Client: The target is an HMA domain-containing protein from Actinomycetes: MGTIEYTVTGMTCTSCERHVRDEIGRIAGVTGVKVDHRTGRLAVTADAASGAADVNAVDFDAAVLAAVDEAGYSAARS

The starting nanobody, numbered sequentially, is: QVQLQESGGGLVQAGGSLRLSCAASGNLADLLLVGWYRQAPGKEREFVAAISRKLRIFYADSVKGRFTISRDNAKNTVYLQMNSLKPEDTAVYYCASIVNNYWGQGTQVTVSS

Here is the predicted structure of the unmutated complex.
């Protein structure tokens, strides 16, 4: 189980956090999401068995960034 | 449930080009992130490229500048244009819905020297 941190820009409220959490939660293997609109911090915890164990995996980053885009915001690896 | 079907694989000389297609059985626009992986004999499956529903594009370093991924929602298809092919690109290429972990059956690409 690994936790990867991202910086999200564009969030202004707690409902923004819910949208990000909901989209990232749809990613296979994600077991935890912490997001704070005030700091822009996003921490995503993933199950090692899902193929997301490699915290440097480009495809996992792509999934997270795509999910944040879908919620209406932008993310980059911290 | 969405099914993915690859086509366009084959034998090509080094320096050549090939275009792979990935047709979706359901609505491609419902898939957040679709991409390509490849697996050579005796090696682990590796990420190649992906394109999001909002058209954000991701490439592995080994293919940047040579491969182009695109998405045509009207044709319900994702494409991988592979240029300047090298023997080390030889592999079975798989289309995948990365967020949902759905996979196609694969198409063989063989690049001869």
């Amino acid at each position: 189980m690994g936790t990867i941190e991202y910086t999200v820009t564009g969030m202004t409220c707690t409902s923004c956090e819910r949208h990000v959490r909901d989209e990232i939660g749809r990613i296979a293997g994600v077991t935890g999401v912490k997001v704070d609109h005030r700091t822009g911090r996003l921490a995503v915890t993933a199950d090692a068995a899902s193929g997301a164990a490699d915290v440097n995996a480009v495809d996992f980053d792509a999934a997270v960034l795509a999910a944040v885009d879908e919620a209406g915001y932008s993310a980059a690896r911290s | 449930q969405v099914q993915l079907q690859e086509s366009g694989g084959g034998l090509v000389q080094a320096g050549g080009s090939l275009r792979l297609s990935c047709a979706a059985s359901g609505n491609l626009a419902d898939l957040l992130l679709v991409g390509w992986y490849r697996q050579a004999p005796g090696k682990e499956r590796e990420f190649v490229a992906a394109i999001s529903r909002k058209l954000r594009i991701f490439y592995a370093d080994s293919v940047k500048g040579r491969f182009t991924i695109s998405r045509d929602n009207a044709k319900n298809t994702v494409y991988l244009q592979m240029n300047s092919l090298k023997p080390e690109d030889t592999a079975v290429y798989y289309c995948a819905s990365i967020v949902n972990n759905y996979w196609g059956q694969g198409t063989q690409v063989t690049v001869s020297s």

Consultant: All structures and binding effects here are computed predictions, not experimental measurements.

Client: What happens to binding when the binder carries L32N and N101K?

Consultant: Predicted binding improves, making this candidate the running best. In CDR1, N32 trades leucine's packing against target A66, A67 and E70 for a hydrogen bond to the A66 backbone. In CDR3, N101 only grazes target A28, whereas the longer K101 rests against target A28 and A52. Either substitution could be responsible.

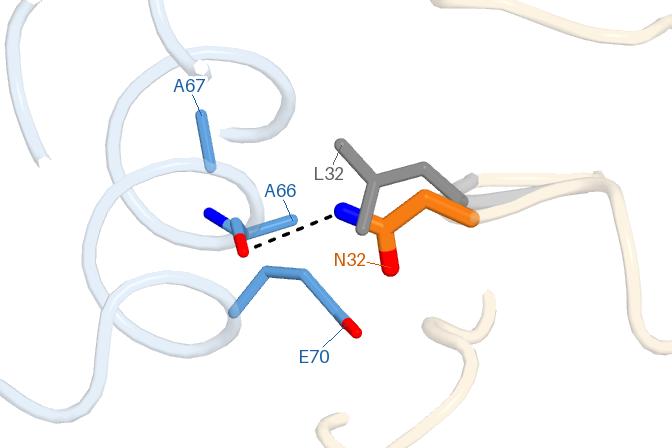
L32N beside target A66, A67 and E70, with the old side chain gray, the new one orange and target residues blue. Only one of the repeated predictions is pictured each time, with dashes for its possible hydrogen bonds; the description keeps to bonds found in a majority of the models.

Client: Does binding get worse or better with S52Q and F58D?

Consultant: Much worse, most likely, and no reliable pose emerges. In CDR2, S52 skims target A66, while F58 covers target A62 and L65. Aspartate probably suits that nonpolar patch poorly, though glutamine may also crowd the helix.

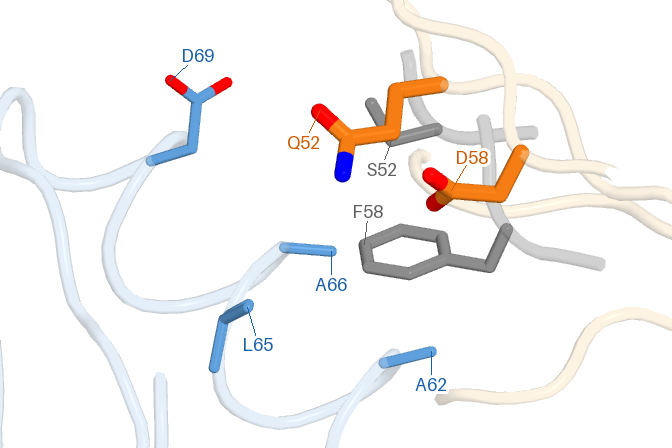
F58D and S52Q with target A62, L65, A66 and D69.

Client: How should R53K with F58N rank against the running best?

Consultant: Far below it, with the predicted binding mode uncertain. The pair removes the ring over target A62 and L65 and alters CDR2's salt bridge to target E70. Lysine keeps the charge but may lack arginine's reach.

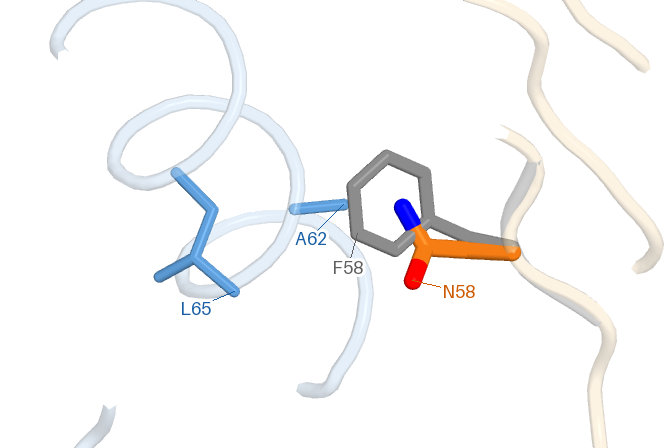
F58N overlaid on the earlier pose, beside target A62 and L65.

Client: Do R53Y and R56T leave binding intact?

Consultant: No, they are predicted to impair it severely, leaving no dependable pose. These CDR2 arginines pair with target E70 and D69 respectively, and R56 also lies against target L65. Neither replacement can form a salt bridge, but their separate costs are unknown.

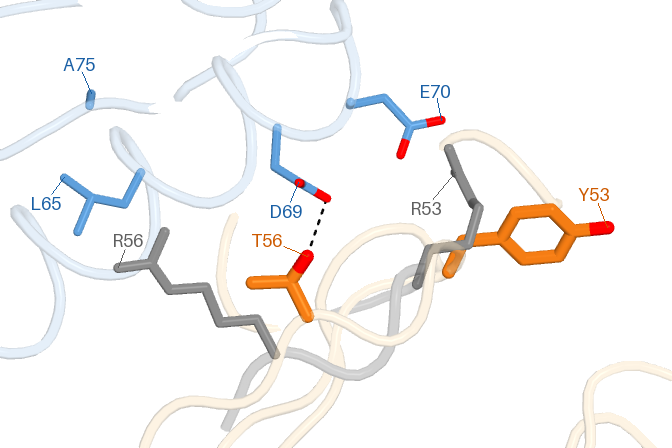
R56T and R53Y with target L65, D69 and E70.

Client: What would you anticipate from R56M and Y59F?

Consultant: A predicted improvement, so both are carried forward. M56 gives up the salt bridge to target D69 but packs against both L65 and D69, suggesting that a long side chain can serve here without a charge. Binder position 59, in CDR2, has no lasting contact either way, while K101 gains a salt bridge to target D59. Neither substitution can take sole credit.

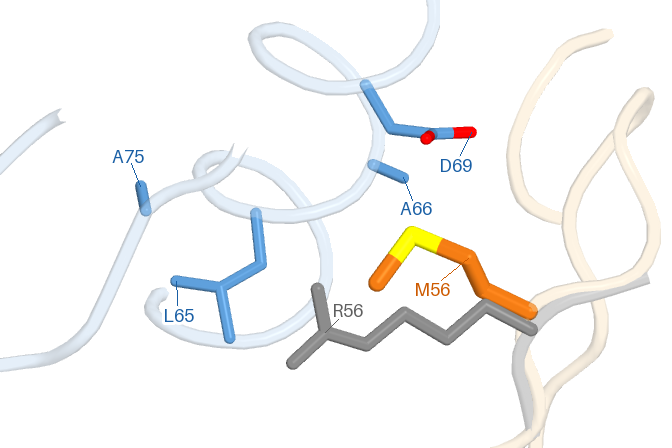
R56M with target L65, A66 and D69.

Client: What happens with N32D and S52E?

Consultant: Binding probably deteriorates sharply, and the model cannot settle on a pose. Both positions sit by target A66, whose backbone bonds to N32. Two new negative charges may be repelled by target D69 and E70 nearby.

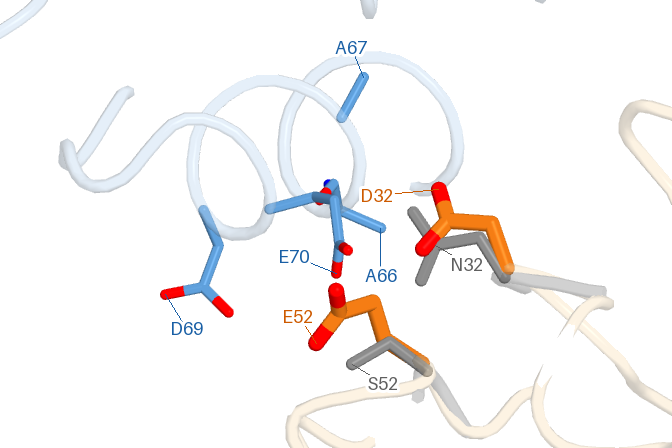
N32D and S52E overlaid on the earlier pose, near target A66, D69 and E70.

Client: Is binding worse or better with L33S and V99Q?

Consultant: Far worse, most likely, with no trustworthy pose. L33 in CDR1 covers target A62, A63 and A66. V99 in CDR3 leans on target I27 and forms a backbone-to-backbone hydrogen bond with A28. Losing nonpolar packing at either site could explain the drop.

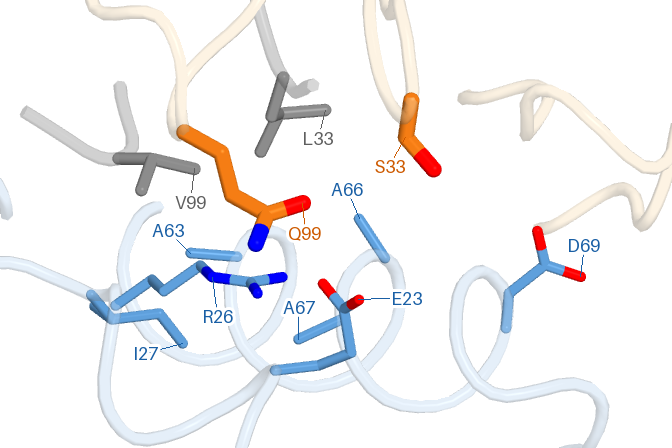
V99Q and L33S with target I27, A63 and A66.

Client: Where does I98T rank?

Consultant: Below the running best in predicted binding. In CDR3, I98 rests on target D59. T98 instead meets target A63 and takes over the backbone bond to A28, while V99 moves from target I27 to R26. The loop apparently slips into a less favorable register.

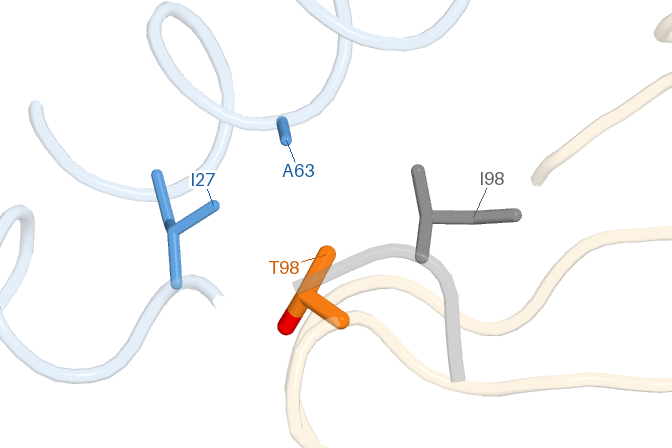
I98T near target I27 and A63, with the old binder overlaid on the new pose.

Client: Does F58M leave binding intact?

Consultant: No, the predicted loss is large. Methionine keeps target A62 but swaps L65 for target V58, and binder M56 shifts from target D69 toward A62 and A66. Being hydrophobic seems insufficient here: the flat ring probably fits the helix better than a flexible chain.

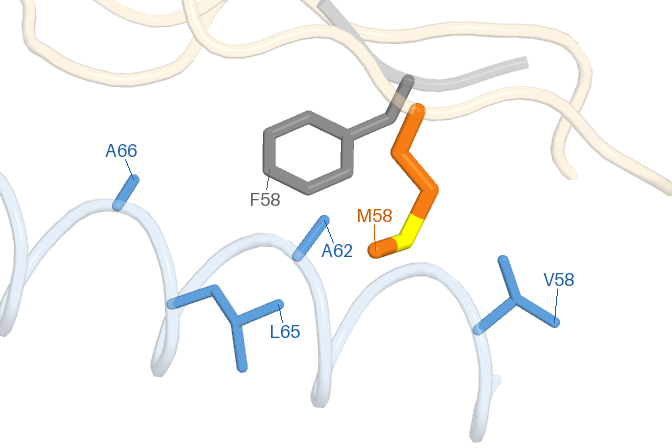
F58M with target V58, A62, L65 and A66.

Client: What would you expect from N32Q and F58Y?

Consultant: A steep predicted decline. Q32 keeps the bond to target A66 and adds packing there, and Y58 still covers target A62 and L65. Binder K54 gains a salt bridge to target D69, but R53 and M56 lose their packing on target E70 and L65 respectively. Extra bulk at either position may nudge CDR2, though the contacts hardly explain so large a drop.

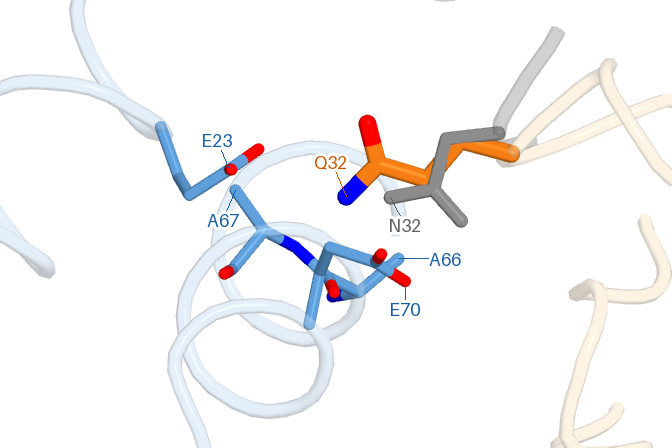
N32Q with target A66, A67 and E70.

Client: What happens with S52D and F58M?

Consultant: Binding probably deteriorates greatly, and no convincing pose is found. F58M alone already fares badly without the ring on target A62 and L65, so this says little about aspartate beside target A66.

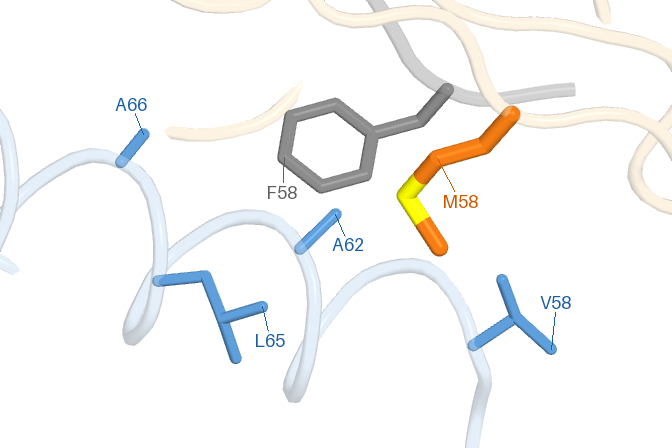
F58M with target V58, A62, L65 and A66.

Client: Do K54L and F58M make binding worse or better?

Consultant: Much worse, most likely, with the pose unresolved. K54 in CDR2 lies along target D69 and E70 and hydrogen-bonds to the D69 backbone. Leucine removes a positive charge from that acidic spot, but F58M could account for the result by itself.

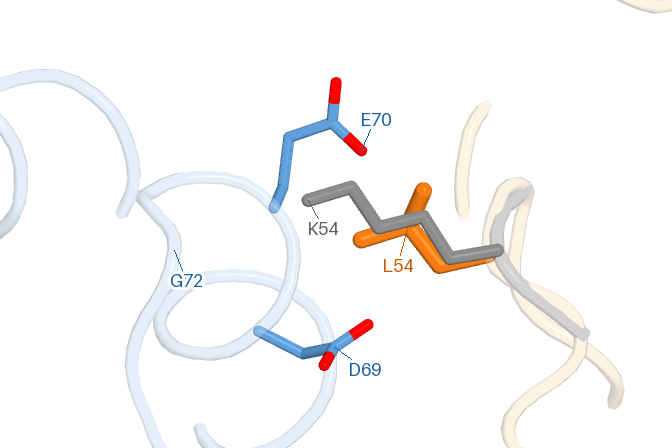
K54L overlaid on the earlier pose, near target D69, E70 and G72.

Client: How does L33T rank?

Consultant: Far below the running best, by prediction. Threonine only brushes target A62, A63 and A66, which leucine covers, and binder R53 loses its packing on target E70. A hydroxyl is probably unwelcome among these alanine methyl groups.

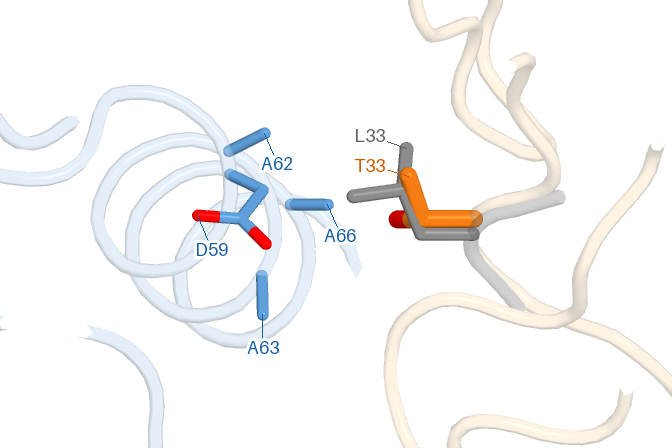
L33T with target A62, A63 and A66.

Client: Does L33V leave binding intact?

Consultant: Yes, predicted binding is essentially untouched, and the running best keeps leucine. Valine contacts the same three target alanines just as lightly as threonine does. Since the two are similar in shape, polarity rather than size is the likely problem with threonine.

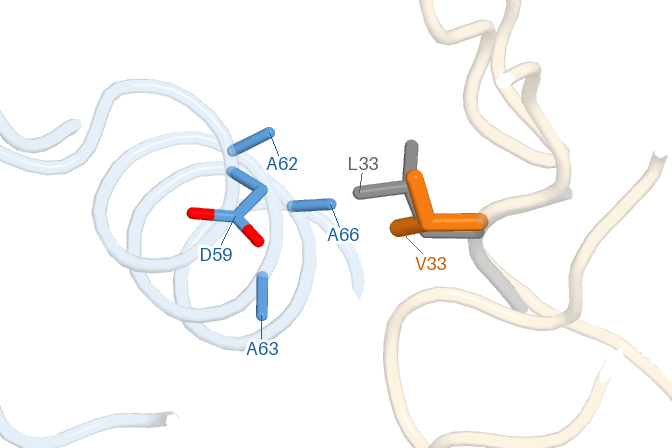
L33V with target A62, A63 and A66.

Client: What would you anticipate from S52N and R53K?

Consultant: A large predicted decline, without a credible pose. Asparagine adds bulk next to target A66, and lysine may hold target E70 less well than arginine. Both substitutions are plausible causes, and neither is seen alone.

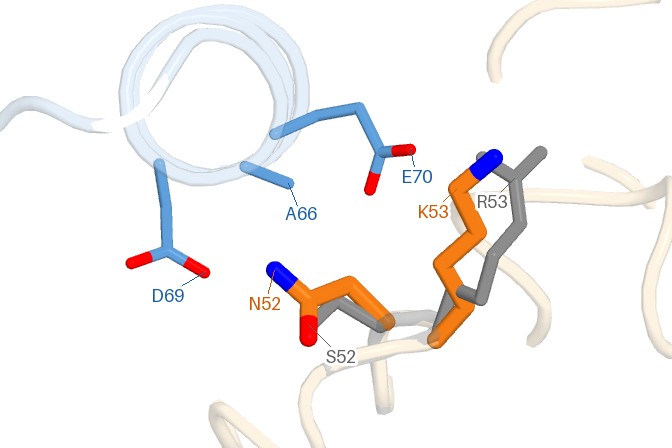
R53K and S52N overlaid on the earlier pose, near target A66, D69 and E70.

Client: What happens with K101R?

Consultant: Binding probably stays level, so lysine remains. Arginine preserves both the packing on target A28 and the salt bridge to target D59, suggesting that either long, positive side chain serves.

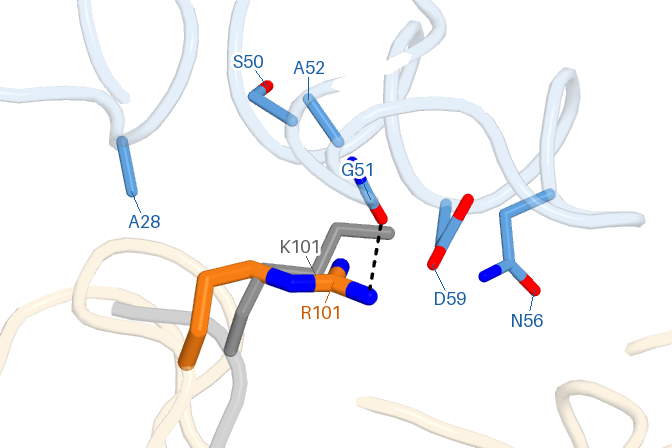
K101R with target A28, A52 and D59.

Client: Is binding worse or better with V99T?

Consultant: Better, most likely, and it becomes the running best. Threonine is branched like valine and keeps both the packing on target I27 and the backbone bond to A28. Binder N32 gains packing on target A66, while K101 loses its salt bridge to target D59. These contacts do not clearly explain the gain.

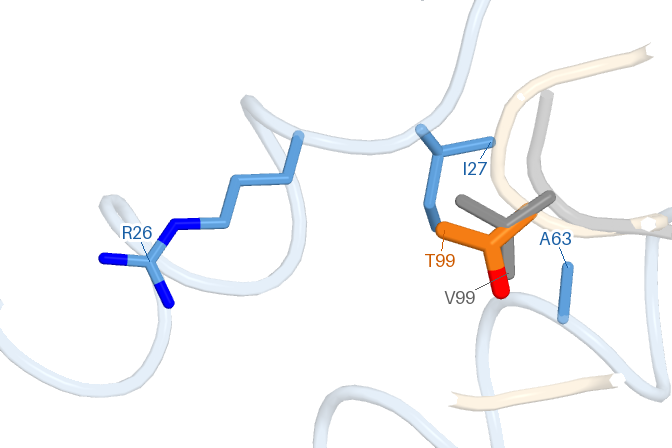
V99T with target R26, I27 and A63.

Client: Which design is best overall?

Consultant: The one carrying L32N, R56M, Y59F, V99T and N101K, which has a confidently modelled interface and is predicted to bind far better than the start: QVQLQESGGGLVQAGGSLRLSCAASGNLADLNLVGWYRQAPGKEREFVAAISRKLMIFFADSVKGRFTISRDNAKNTVYLQMNSLKPEDTAVYYCASITNKYWGQGTQVTVSS

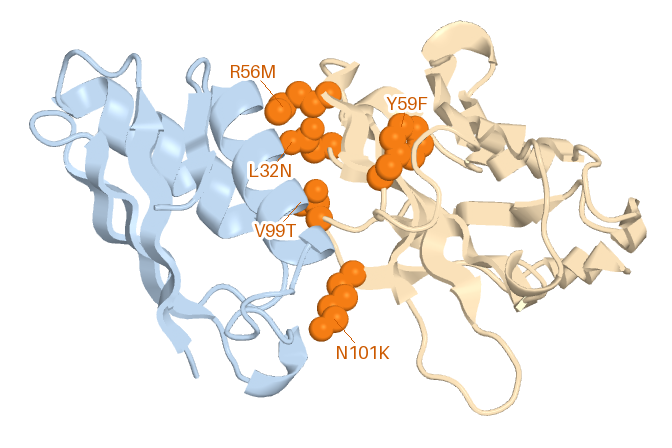
The final complex, with the target pale blue, the binder pale orange and side chains that differ from the start as orange spheres.

Client: What does this target want from a binder?

Consultant: The predictions favor nonpolar cover for the helical patch of target A62, A63, L65 and A66. That means phenylalanine at binder position 58 and leucine or valine at 33, with methionine fitting at 56. Beside them, N32 bonds to the target's A66 backbone, and positive R53 and K54 meet the acidic target pair D69 and E70.

Binder framework residues Y37 and F47, never varied, hold target D59, with F47 also touching target V58. In CDR3, the predictions favor isoleucine at 98 against target D59 and threonine at 99 against the target's I27–A28 loop. A long, positive residue fits at 101, where lysine ends up bonding to the target's A49 backbone.

The clearest things to avoid are threonine at binder positions 33 or 98 and methionine at 58. Enlarging binder S52, replacing R53 or adding acidic residues near the helix also looks risky, though that evidence comes only from paired substitutions.